# Supplementary Note: Sequential Side-Chain Substitutions in a Minibinder Against a *Pseudomonas* AraC Effector-Binding Domain

## The site and the starting design

The target was an AraC effector-binding domain-containing protein from *Pseudomonas*. The chosen site posed a mixed chemical problem. Tyrosines, prolines and leucines offered nonpolar surface, but acidic, basic and hydrogen-bonding groups lay among them. A binder therefore had to cover the greasy parts without stranding the polar ones. The binder was a 68-residue minibinder of four helices joined by loops.

All structures and effects described here were computed, not measured in an experiment.

Target sequence: MGLSGRDASIYKETTMPLSITELPAFTVMGLEYTGDGQGGSIAQLWHDVTHRLAELQLPSAPQQWFGLTLGPPPGALRYLAGIKVDENTPVPEGMLRYTVPAQKYLQFTHIGTTDTLPDTYEYLYARVLPERGLEPKKAVSFERYDEHFKGPDNPASEVNLYIPIY

Starting binder sequence: MSEETRERLRKIIREYFPDATDEEIELVIDRLDELGVPPPYQEALIEKYQTLLAKPFPNPRELLGIGR

Co-folded model of the target and the binder:
Amino acid sequence: MGLSGRDASIYKETTMPLSITELPAFTVMGLEYTGDGQGGSIAQLWHDVTHRLAELQLPSAPQQWFGLTLGPPPGALRYLAGIKVDENTPVPEGMLRYTVPAQKYLQFTHIGTTDTLPDTYEYLYARVLPERGLEPKKAVSFERYDEHFKGPDNPASEVNLYIPIY
Amino acid sequence: MSEETRERLRKIIREYFPDATDEEIELVIDRLDELGVPPPYQEALIEKYQTLLAKPFPNPRELLGIGR
């Protein structure tokens, strides 16, 4: 039961972060995990890519990180962790560059611990997408992390989710 | 949900989760049914579960604090 007329925080809750956005093509450089979804090696992937990119002595620390789901071939998850680069950026030995095509997305900002991400995706696929007449596209989806991601166990963490749509 | 649909979903879930038990598979199907996930979204959500269970959720600022 809300406090009538005197709770200014109610107005802030009506600006929840959902949008339909078109992005131009962009390029991510990083490292790829390929596996069957077993084991905890994606955390190792993020550790490895951050150390590998630090070896390149970039002029400034990256401000945004991207996790691309490249789609499974039958029996394997493919995931690329990295940073956005110019499409002409030379690829260091052992790294990959992937260009995400220009695409329309449902963008949703998850606020909460990563344990609650399944609830968010269930909500998006069962309610948000169908109720808005939006069909998911079999194409690259991704997460974007910026300074508002405060770790997997922080309830104030933001994870920016991008689901490709028609 | 029809039994034909459940059997199709069992096959799909086994492809994404080859080590899942029969009990785990049925729980996923039951969840999709409970949520009322329409057919075009069912496999897409199963695929997304695979990513979520691999826990690809970094803290880039903590990992890159050394890189300034």
């Amino acid at each position: 039961m809300g406090l009538s007329g005197r709770d200014a925080s109610i107005y802030k809750e009506t600006t929840m972060p959902l949008s339909i956005t078109e992005l131009p093509a962009f390029t991510v450089m990083g490292l790829e995990y390929t596996g069957d979804g077993q084991g905890g090696s994606i955390a190792q992937l993020w550790h490895d890519v951050t150390h590998r990119l630090a070896e390149l002595q970039l002029p400034s620390a990256p401000q945004q990180w991207f996790g691309l789901t490249l789609g499974p071939p039958p029996g394997a998850l493919r995931y690329l962790a990295g940073i956005k680069v110019d499409e002409n950026t030379p690829v260091p030995e052992g790294m990959l560059r992937y260009t995400v095509p220009a695409q329309k997305y449902l963008q949703f900002t998850h606020i909460g611990t990563t344990d609650t991400l399944p609830d968010t995706y269930e909500y998006l696929y069962a309610r948000v997408l169908p109720e808005r007449g939006l069909e998911p596209k079999k194409a690259v989806s991704f997460e974007r992390y910026d300074e508002h991601f405060k770790g997997p166990d922080n309830p104030a963490s933001e994870v920016n989710l991008y689901i490709p749509i028609y | 949900m029809s039994e034909e649909t459940r059997e199709r979903l069992r096959k799909i879930i086994r492809e994404y989760f080859p080590d899942a038990t029969d009990e785990e598979i049925e729980l996923v199907i039951d969840r999709l049914d409970e949520l009322g996930v329409p057919p075009p979204y069912q496999e897409a959500l199963i695929e997304k579960y695979q990513t979520l269970l691999a826990k690809p959720f970094p803290n880039p600022r903590e990992l890159l604090g050394i890189g300034r």

In the starting model, binder helix 3 carried most of the interface. Its L45 and L52 lay against a target helix containing Y121, with L45 also meeting E122 and Y125, and L52 meeting L117 and P118. Binder Y41 sat among target L129, P130 and P136, and its side chain hydrogen-bonded to the backbone of L134. From helix 2, binder R31 formed a salt bridge with target E122. The starting design served as the first baseline.

## Y16→E + L45→H

Consider first Y16→E + L45→H, which was predicted to hurt binding severely. In the baseline, Y16 on helix 1 rested on target P72, and L45 on helix 3 covered Y121, E122 and Y125. Neither replacement could be placed reliably in the model. Both put polar groups where nonpolar contact had been, a likely source of the loss, though the two effects cannot be separated. The baseline was unchanged.

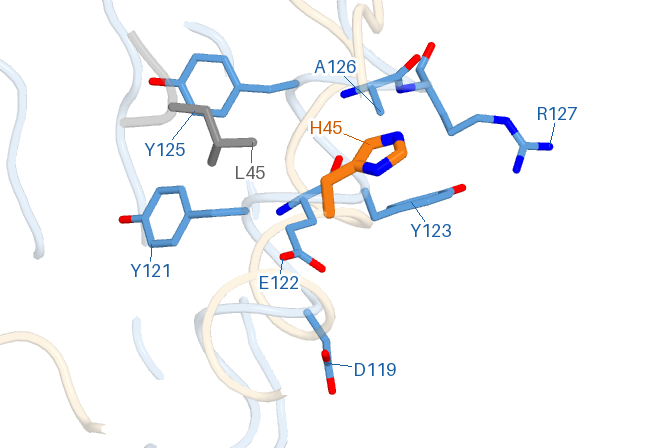
L45→H near target Y121, E122 and Y125, with the old side chain gray, the new one orange and the target blue; the variant is laid onto the earlier pose. Only one of the repeated predictions is pictured each time, with dashes for its possible hydrogen bonds; a bond that most other predictions lack is treated as absent in the text.

## K48→S + K55→Q

With the baseline as the point of comparison, the predicted binding outcome for K48→S + K55→Q was a gain. Both residues sit on helix 3. K48 had touched target Y121 and hydrogen-bonded to S141; S48 kept only the Y121 contact. Position 55 stayed at the margin, near I42. Binder E15 gained contact with P74. These contacts do not clearly explain the improvement, since a hydrogen bond was given up. This variant became the baseline.

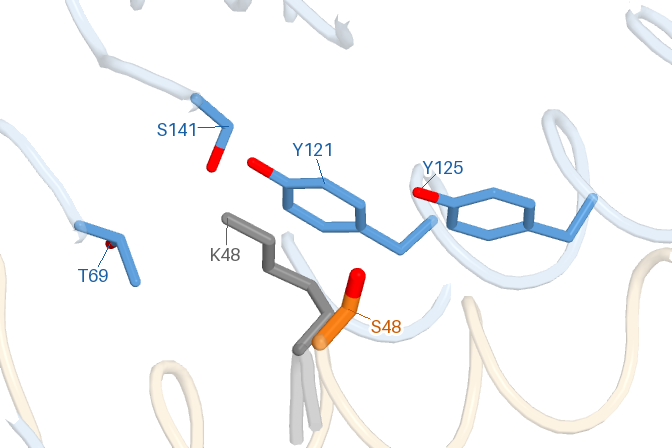
K48→S beside target Y121 and S141.

## V37→A + L52→A

In simulations of the complex, the V37→A + L52→A variant was predicted to bind far less favorably than the baseline. The loop residue at 37 still touched target A126 after trimming. On helix 3, A52 kept P118 and Y121 but lost L117, and binder F57 lost L117 as well. The smaller side chain at 52 probably left nonpolar surface poorly covered. The baseline stood.

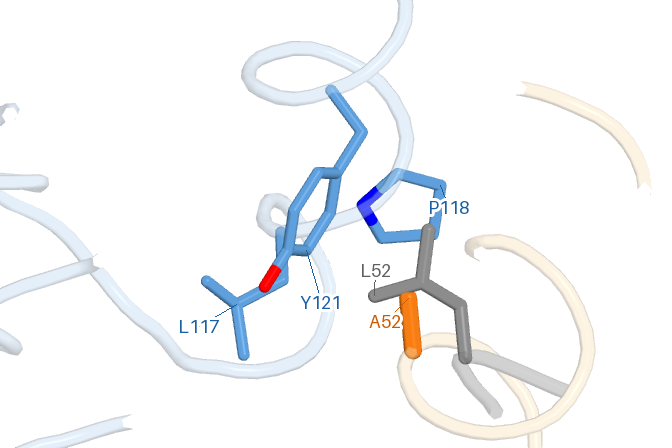
L52→A facing target L117, P118 and Y121.

## E24→P + Y49→I

Benchmarked against the baseline, the E24→P + Y49→I variant ranked far lower for predicted binding. E24, on helix 2, had only grazed target M1. Y49, on helix 3, had both packed against E122 and hydrogen-bonded to it. Neither new residue had a dependable position. Isoleucine cannot replace the tyrosine's hydrogen bond, which may have contributed, but the pair leaves the cause open. The baseline was retained.

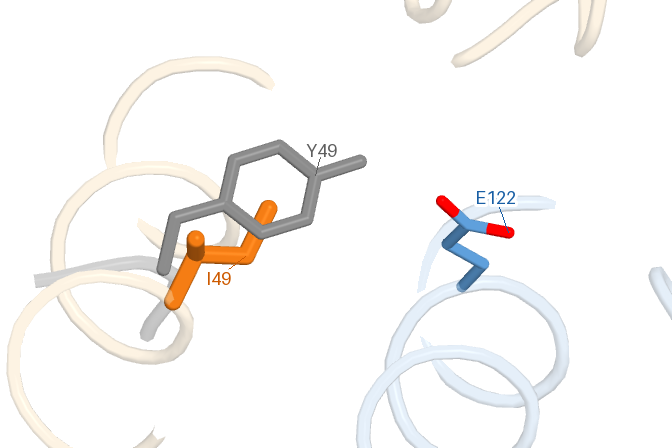
Y49→I beside target E122.

## D19→N + T51→V + L53→H

D19→N + T51→V + L53→H seemed, in the predictions, to enhance affinity. On helix 3, T51 had only brushed target T69 and L77, whereas V51 settled against T69. In the loop after helix 1, N19 came near D36 and Q38, which D19 had not steadily reached. Position 53 made no lasting target contact before or after. The nonpolar valine may suit the strand surface better than threonine, though three changes arrived together. The triple variant became the baseline.

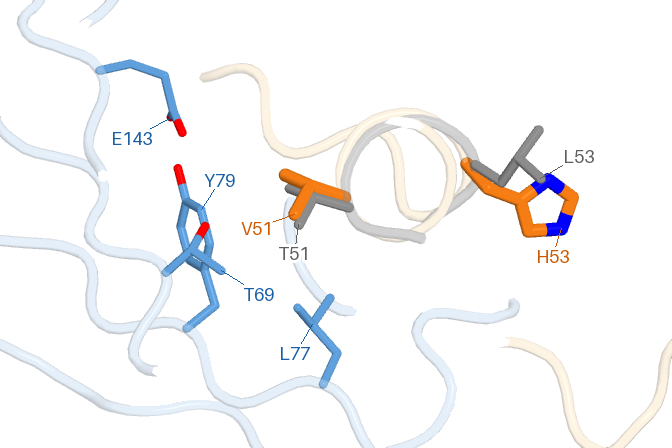
T51→V and L53→H near target T69, L77, Y79 and E143.

## Y41→S + E62→D

With Y41→S + E62→D, the binder was predicted to hold the target much less firmly. Y41 had been enclosed by target Y125, L129, P130 and P136 while hydrogen-bonding to the backbone of L134. E62, on helix 4, had hydrogen-bonded to target H47 and touched T50. The model placed neither replacement with confidence. Serine is probably too small to fill the space of a tyrosine, although the shortened acid at 62 may also have mattered. The baseline did not change.

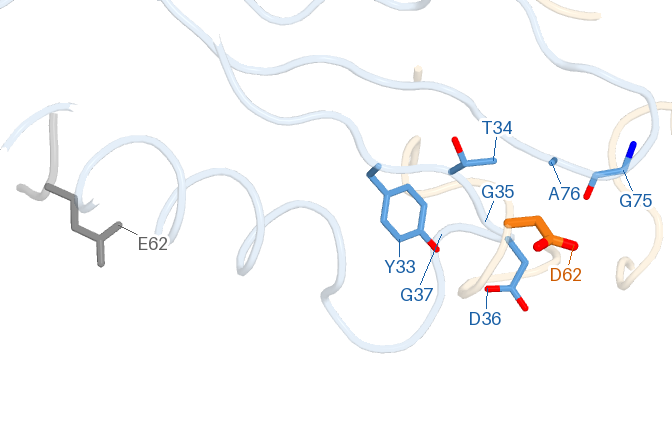
E62→D, laid onto the earlier pose, with target D36, G37 and G75 among the residues shown.

## Y41→F + L52→K + L63→A

Next came Y41→F + L52→K + L63→A, a combination predicted to hurt binding badly. F41 kept the aromatic ring but lacked the hydroxyl that had hydrogen-bonded to L134. K52 replaced a leucine that had met L117, P118 and Y121, and A63 shortened a helix 4 side chain that had touched W46 and W65. None of the three was placed reliably. A charged lysine on that nonpolar patch is one plausible cause among several. The baseline remained in place.

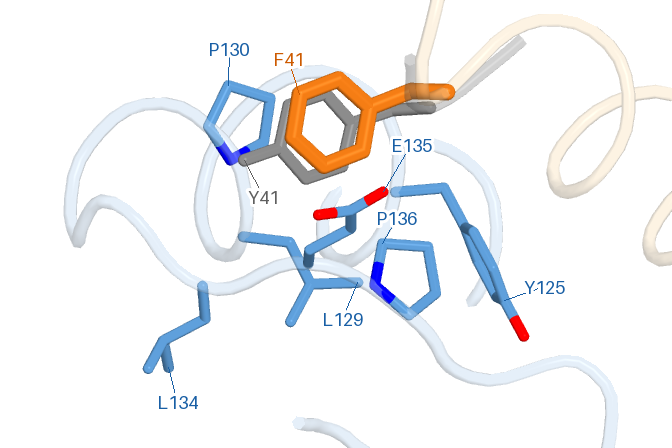
Y41→F near target Y125, L129, P130, L134 and P136.

## F57→K + L63→F

Measured against the baseline, the predicted binding outcome for F57→K + L63→F was a loss, though not among the most severe. The loop residue F57 had covered target T114 and L117; K57 instead formed a salt bridge with D153. F63 kept W65 but exchanged W46 for T50. Binder V51 gained Y79, while E62 lost its hydrogen bond to H47. The new salt bridge apparently did not repay the lost nonpolar contact at 57. The baseline was kept.

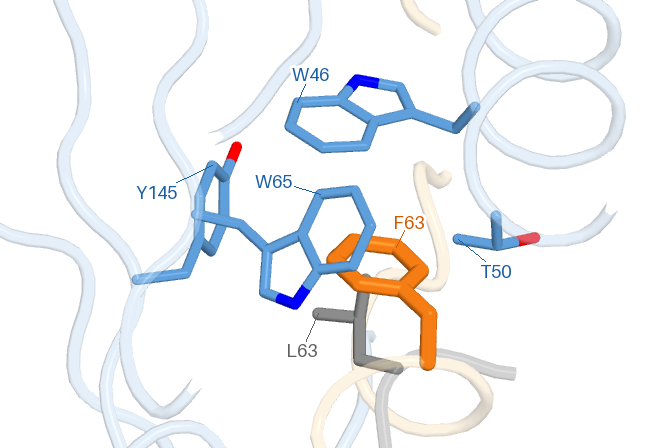
L63→F near target W46, T50 and W65.

## L45→G

In simulations of the complex, the L45→G variant was predicted to bind far less favorably than the baseline. This was a lone substitution, so the effect belongs to position 45. The leucine's contacts with target Y121, E122 and Y125 had no confident counterpart in the variant. Glycine has no side chain with which to cover that surface, the likeliest reason for the drop. The baseline was unaltered.

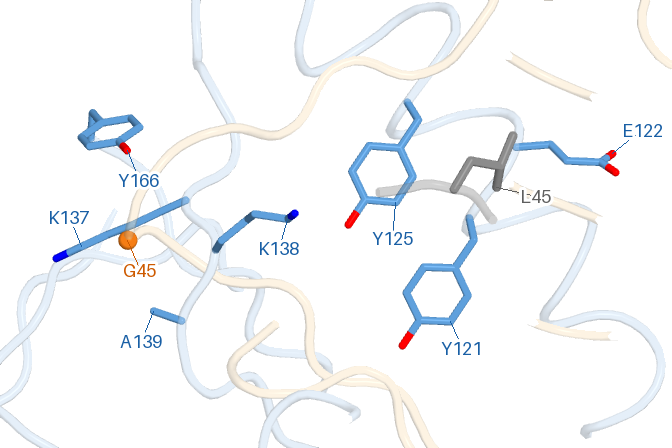
L45→G near target Y121, E122 and Y125, laid onto the earlier pose.

## Y16→F + E62→K + L63→F

Benchmarked against the baseline, the Y16→F + E62→K + L63→F variant ranked far lower for predicted binding. F16 still found a proline, moving from target P72 to P73. K62 and F63, however, held no steady contact, so the former links to H47, T50, W46 and W65 were gone. Binder P58 also lost W46. Reversing the charge at 62 may have disfavored the approach to H47, but the combination hides each share. The earlier baseline carried on.

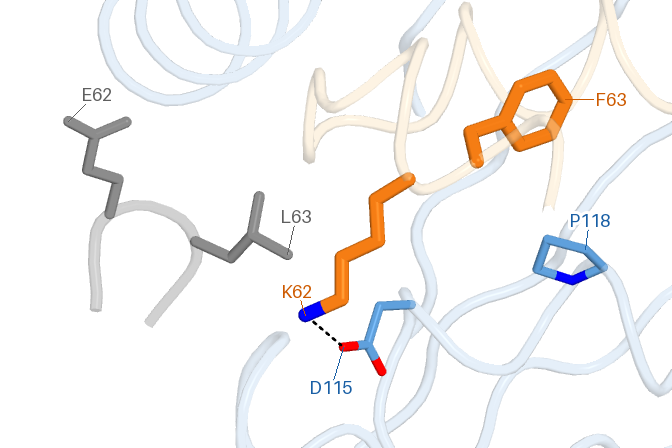
L63→F and E62→K near target D115 and P118, with the old binder laid onto the new pose.

## E43→I + L52→F + L63→V

E43→I + L52→F + L63→V seemed, by prediction, to diminish affinity greatly. E43, on helix 3, had formed a salt bridge with target K138, which I43 could not make. F52 kept L117, P118 and Y121 and even added E143. V63 moved to T50 and H51, and the whole pose shifted. Loss of the charge pairing is a reasonable suspect, since contacts at 52 did not shrink. The baseline stayed the same.

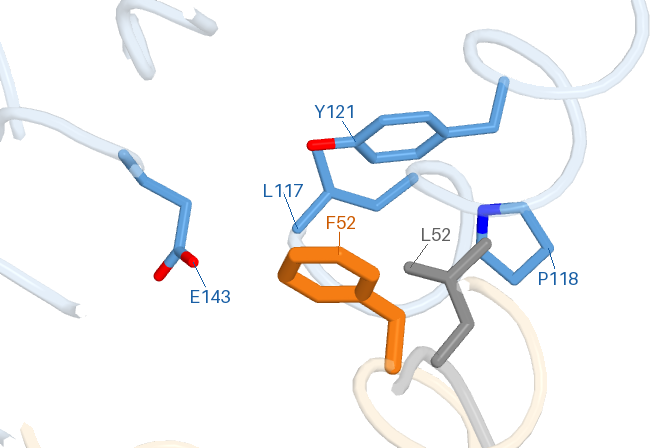
L52→F against target L117, P118, Y121 and E143.

## V51→E + Q55→L

With V51→E + Q55→L, the binder was predicted to hold the target far less firmly. E51 hydrogen-bonded to target T69 but lay close to E143, another acid. L55 still only skimmed I42. The pose shifted, and binder P58 lost Y145 and F149. Repulsion between like charges probably outweighed the new hydrogen bond. The variant was not carried forward.

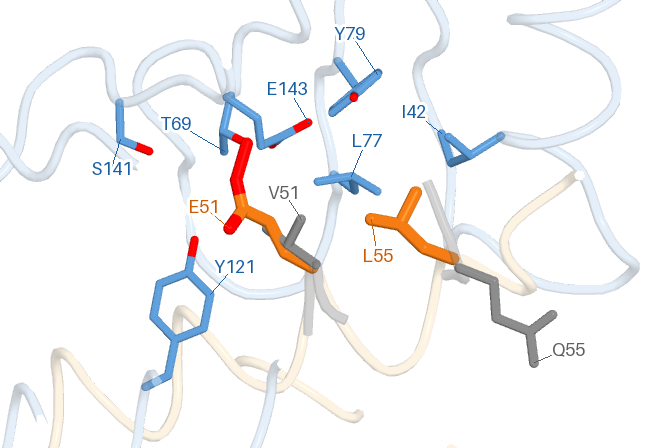
V51→E and Q55→L near target I42, T69 and E143.

## E15→D + Y41→W + L45→D

Take E15→D + Y41→W + L45→D: the predictions had it hurting binding severely. E15, on helix 1, had lightly touched target P74 and G75, while Y41 and L45 held their central places on helix 3. All three replacements lacked a trustworthy position. D45 would bring a negative charge toward E122, a likely penalty, but W41 changed an equally well-connected site. The baseline persisted.

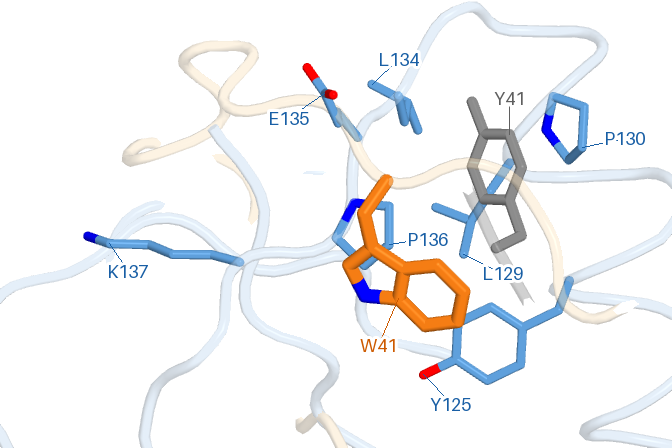
Y41→W near target Y125, L129, P130 and P136, laid onto the earlier pose.

## Y16→M + P18→T + S48→W

Relative to the baseline, the predicted binding outcome for Y16→M + P18→T + S48→W was a loss of plain size. W48 reached more of the target than S48 had, touching Y121, Y125 and S141 and hydrogen-bonding to Y125. Yet M16 and T18 gave up P72 and G75 for slight contact with D36. Binder A44 lost P136, and V51 lost T69. The bulky tryptophan may have gained its contacts at its neighbors' expense. The baseline was not replaced.

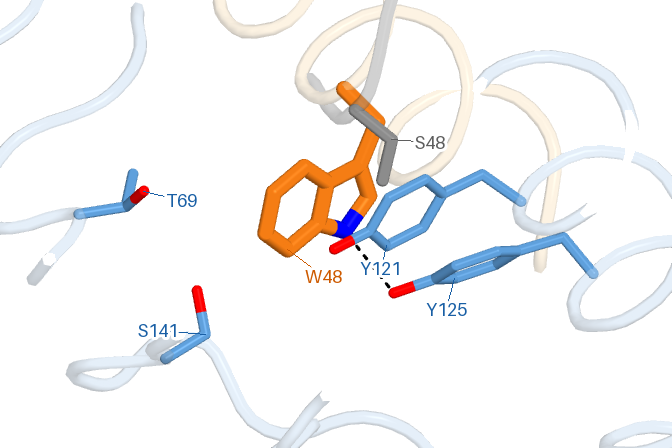
S48→W near target Y121, Y125 and S141.

## E15→Q + F57→N

In simulations of the complex, the E15→Q + F57→N variant was predicted to bind far less favorably than the baseline. E15 had been a marginal contact, but F57 had covered target T114 and L117. Neither new side chain was confidently placed. Asparagine is smaller and more polar than phenylalanine, so it probably covers L117 poorly. The baseline held its place.

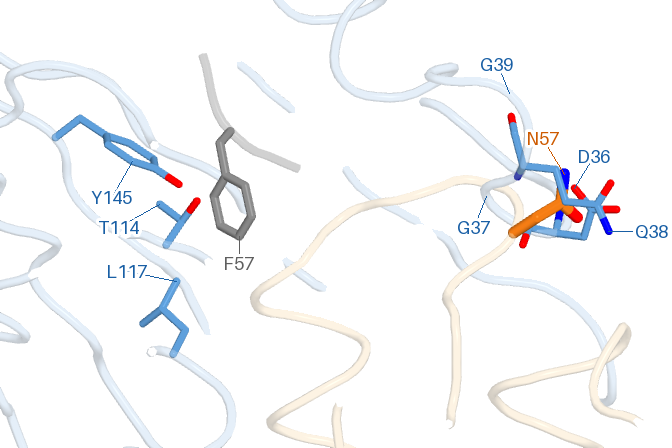
F57→N near target T114 and L117, laid onto the earlier pose.

## A44→V + L45→F + I66→S

Benchmarked against the baseline, the A44→V + L45→F + I66→S variant ranked far lower for predicted binding. A44 had fitted against target Y125 and P136, beside L45. I66, in the tail after helix 4, had touched T50, L53, A54 and W65. No replacement was reliably positioned. Added bulk at 44 and 45 may have crowded the helix, though the polar serine at 66 was changed too. The baseline was left as it was.

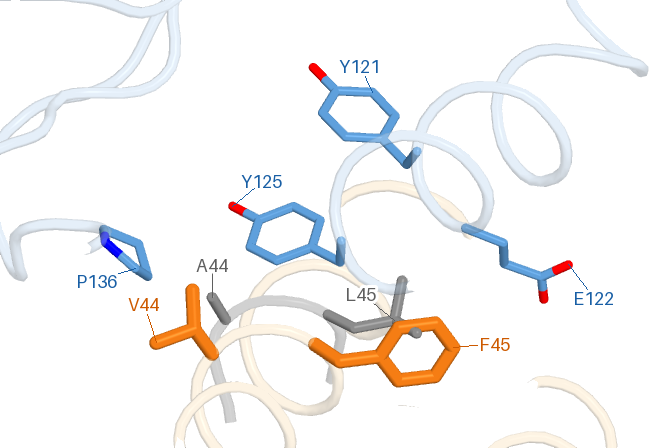
L45→F and A44→V near target Y121, E122, Y125 and P136.

## N19→S + P56→Y

N19→S + P56→Y seemed, in the predictions, to enhance affinity. S19 still lay near target D36. At the end of helix 3, P56 had touched I42 and Y79, while its backbone hydrogen-bonded to W46, Y79 and Y145. Y56 turned to T114 and L117, taking over surface that F57 gave up as the pose shifted. Binder V51 gained Y79, and E47 gained T69. The large aromatic ring may have suited this nonpolar patch. This variant became the baseline.

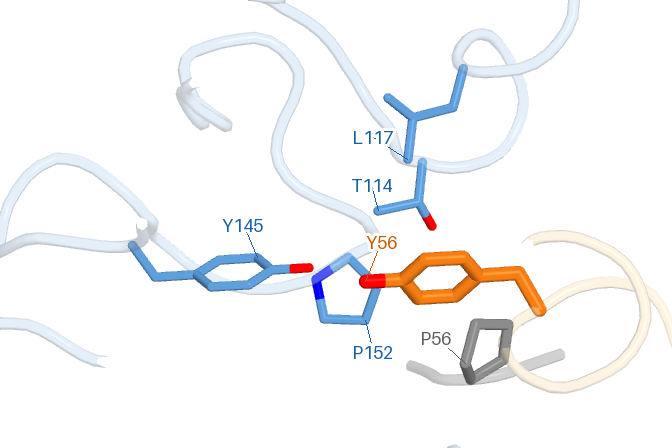
P56→Y near target T114, L117 and Y145, with the old binder laid onto the new pose.

## P60→I

With P60→I, the binder was predicted to hold the target more firmly. Position 60 begins helix 4, and neither the proline nor the isoleucine made a steady target contact. As the only substitution in this step, it accounts for the gain, but the contacts do not show why. The variant became the baseline.

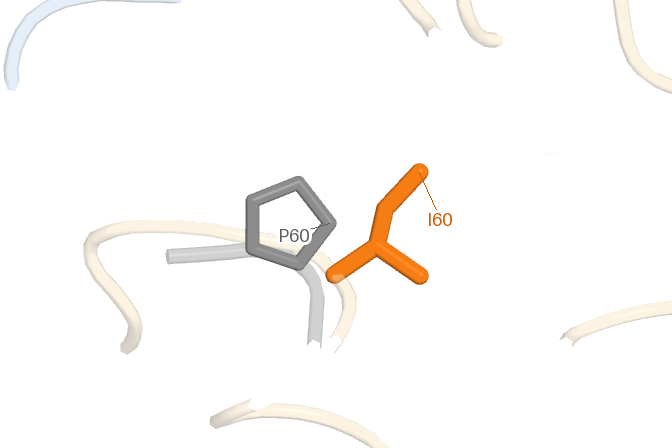
P60→I on binder helix 4, with no target residue close enough to be drawn.

## Y16→F + L35→I

For Y16→F + L35→I, the predictions showed essentially no change in binding. F16 touched target P72 and P73, where Y16 had met P73 alone. I35, on helix 2, kept the contact with E122, though binder V37 lost A126. Both replacements stayed nonpolar and similar in size, which may be why little changed. The baseline was kept.

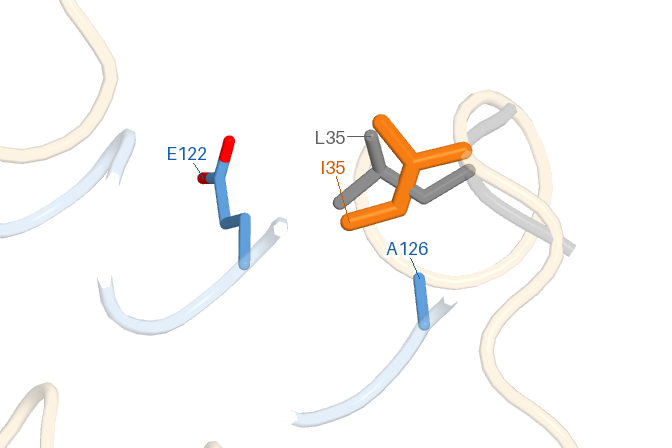
L35→I near target E122 and A126.

## The best design

The best design overall was the P60→I variant, predicted to bind far better than the starting design and modelled with a confident interface. It combined K48→S, K55→Q, T51→V, L53→H, P56→Y and P60→I with serine at position 19. In its model, S19 hydrogen-bonded to target Q38, and both Q55 and Y56 hydrogen-bonded to Y145.

Final binder sequence: MSEETRERLRKIIREYFPSATDEEIELVIDRLDELGVPPPYQEALIESYQVLHAQYFPNIRELLGIGR

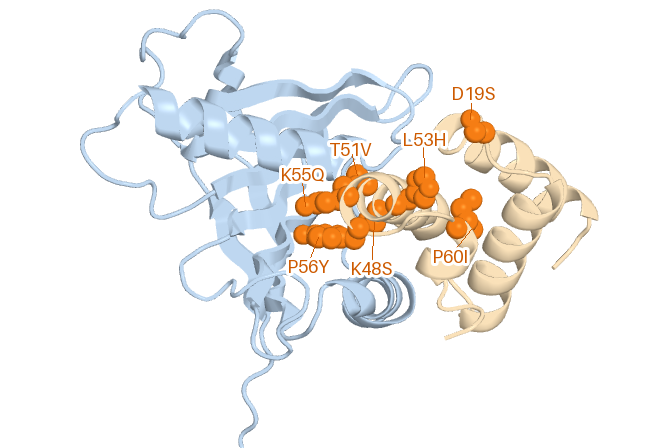
The whole final complex, with the target pale blue, the binder pale orange and the changed side chains as orange spheres.

## What this target wants from a binder

The predictions favor a helix that lays nonpolar side chains of fitted size along target L117, P118, Y121 and Y125. Leucine at 45 has the clearest support: glycine alone was very costly, and histidine, aspartate and phenylalanine all appeared in losing combinations. Leucine at 52 also looks important, since alanine, lysine and phenylalanine each accompanied large losses, but none was tested alone.

Position 41 favors tyrosine, which pairs a ring among prolines with a hydrogen bond to the L134 backbone. Serine, phenylalanine and tryptophan all fared badly there, always with other changes. Near L117, an aromatic at 57 was preferred over lysine or asparagine, and tyrosine at 56 came with a gain.

Charges should be matched. Glutamate at 43 can pair with target K138 and arginine at 31 with E122, although the arginine was never varied. Position 51 favors a small nonpolar residue such as valine; an acid there faces E143. At 48, modest serine fared better than lysine or tryptophan in the combinations tried.

Position 16 appears to tolerate either tyrosine or phenylalanine. Leucine at 63 is best kept, though its replacements were never isolated. Isoleucine at 60 helped for reasons the contacts do not reveal. Above all, the predictions advise against polar or charged groups on the nonpolar patch, and against counting added contacts as proof of improvement.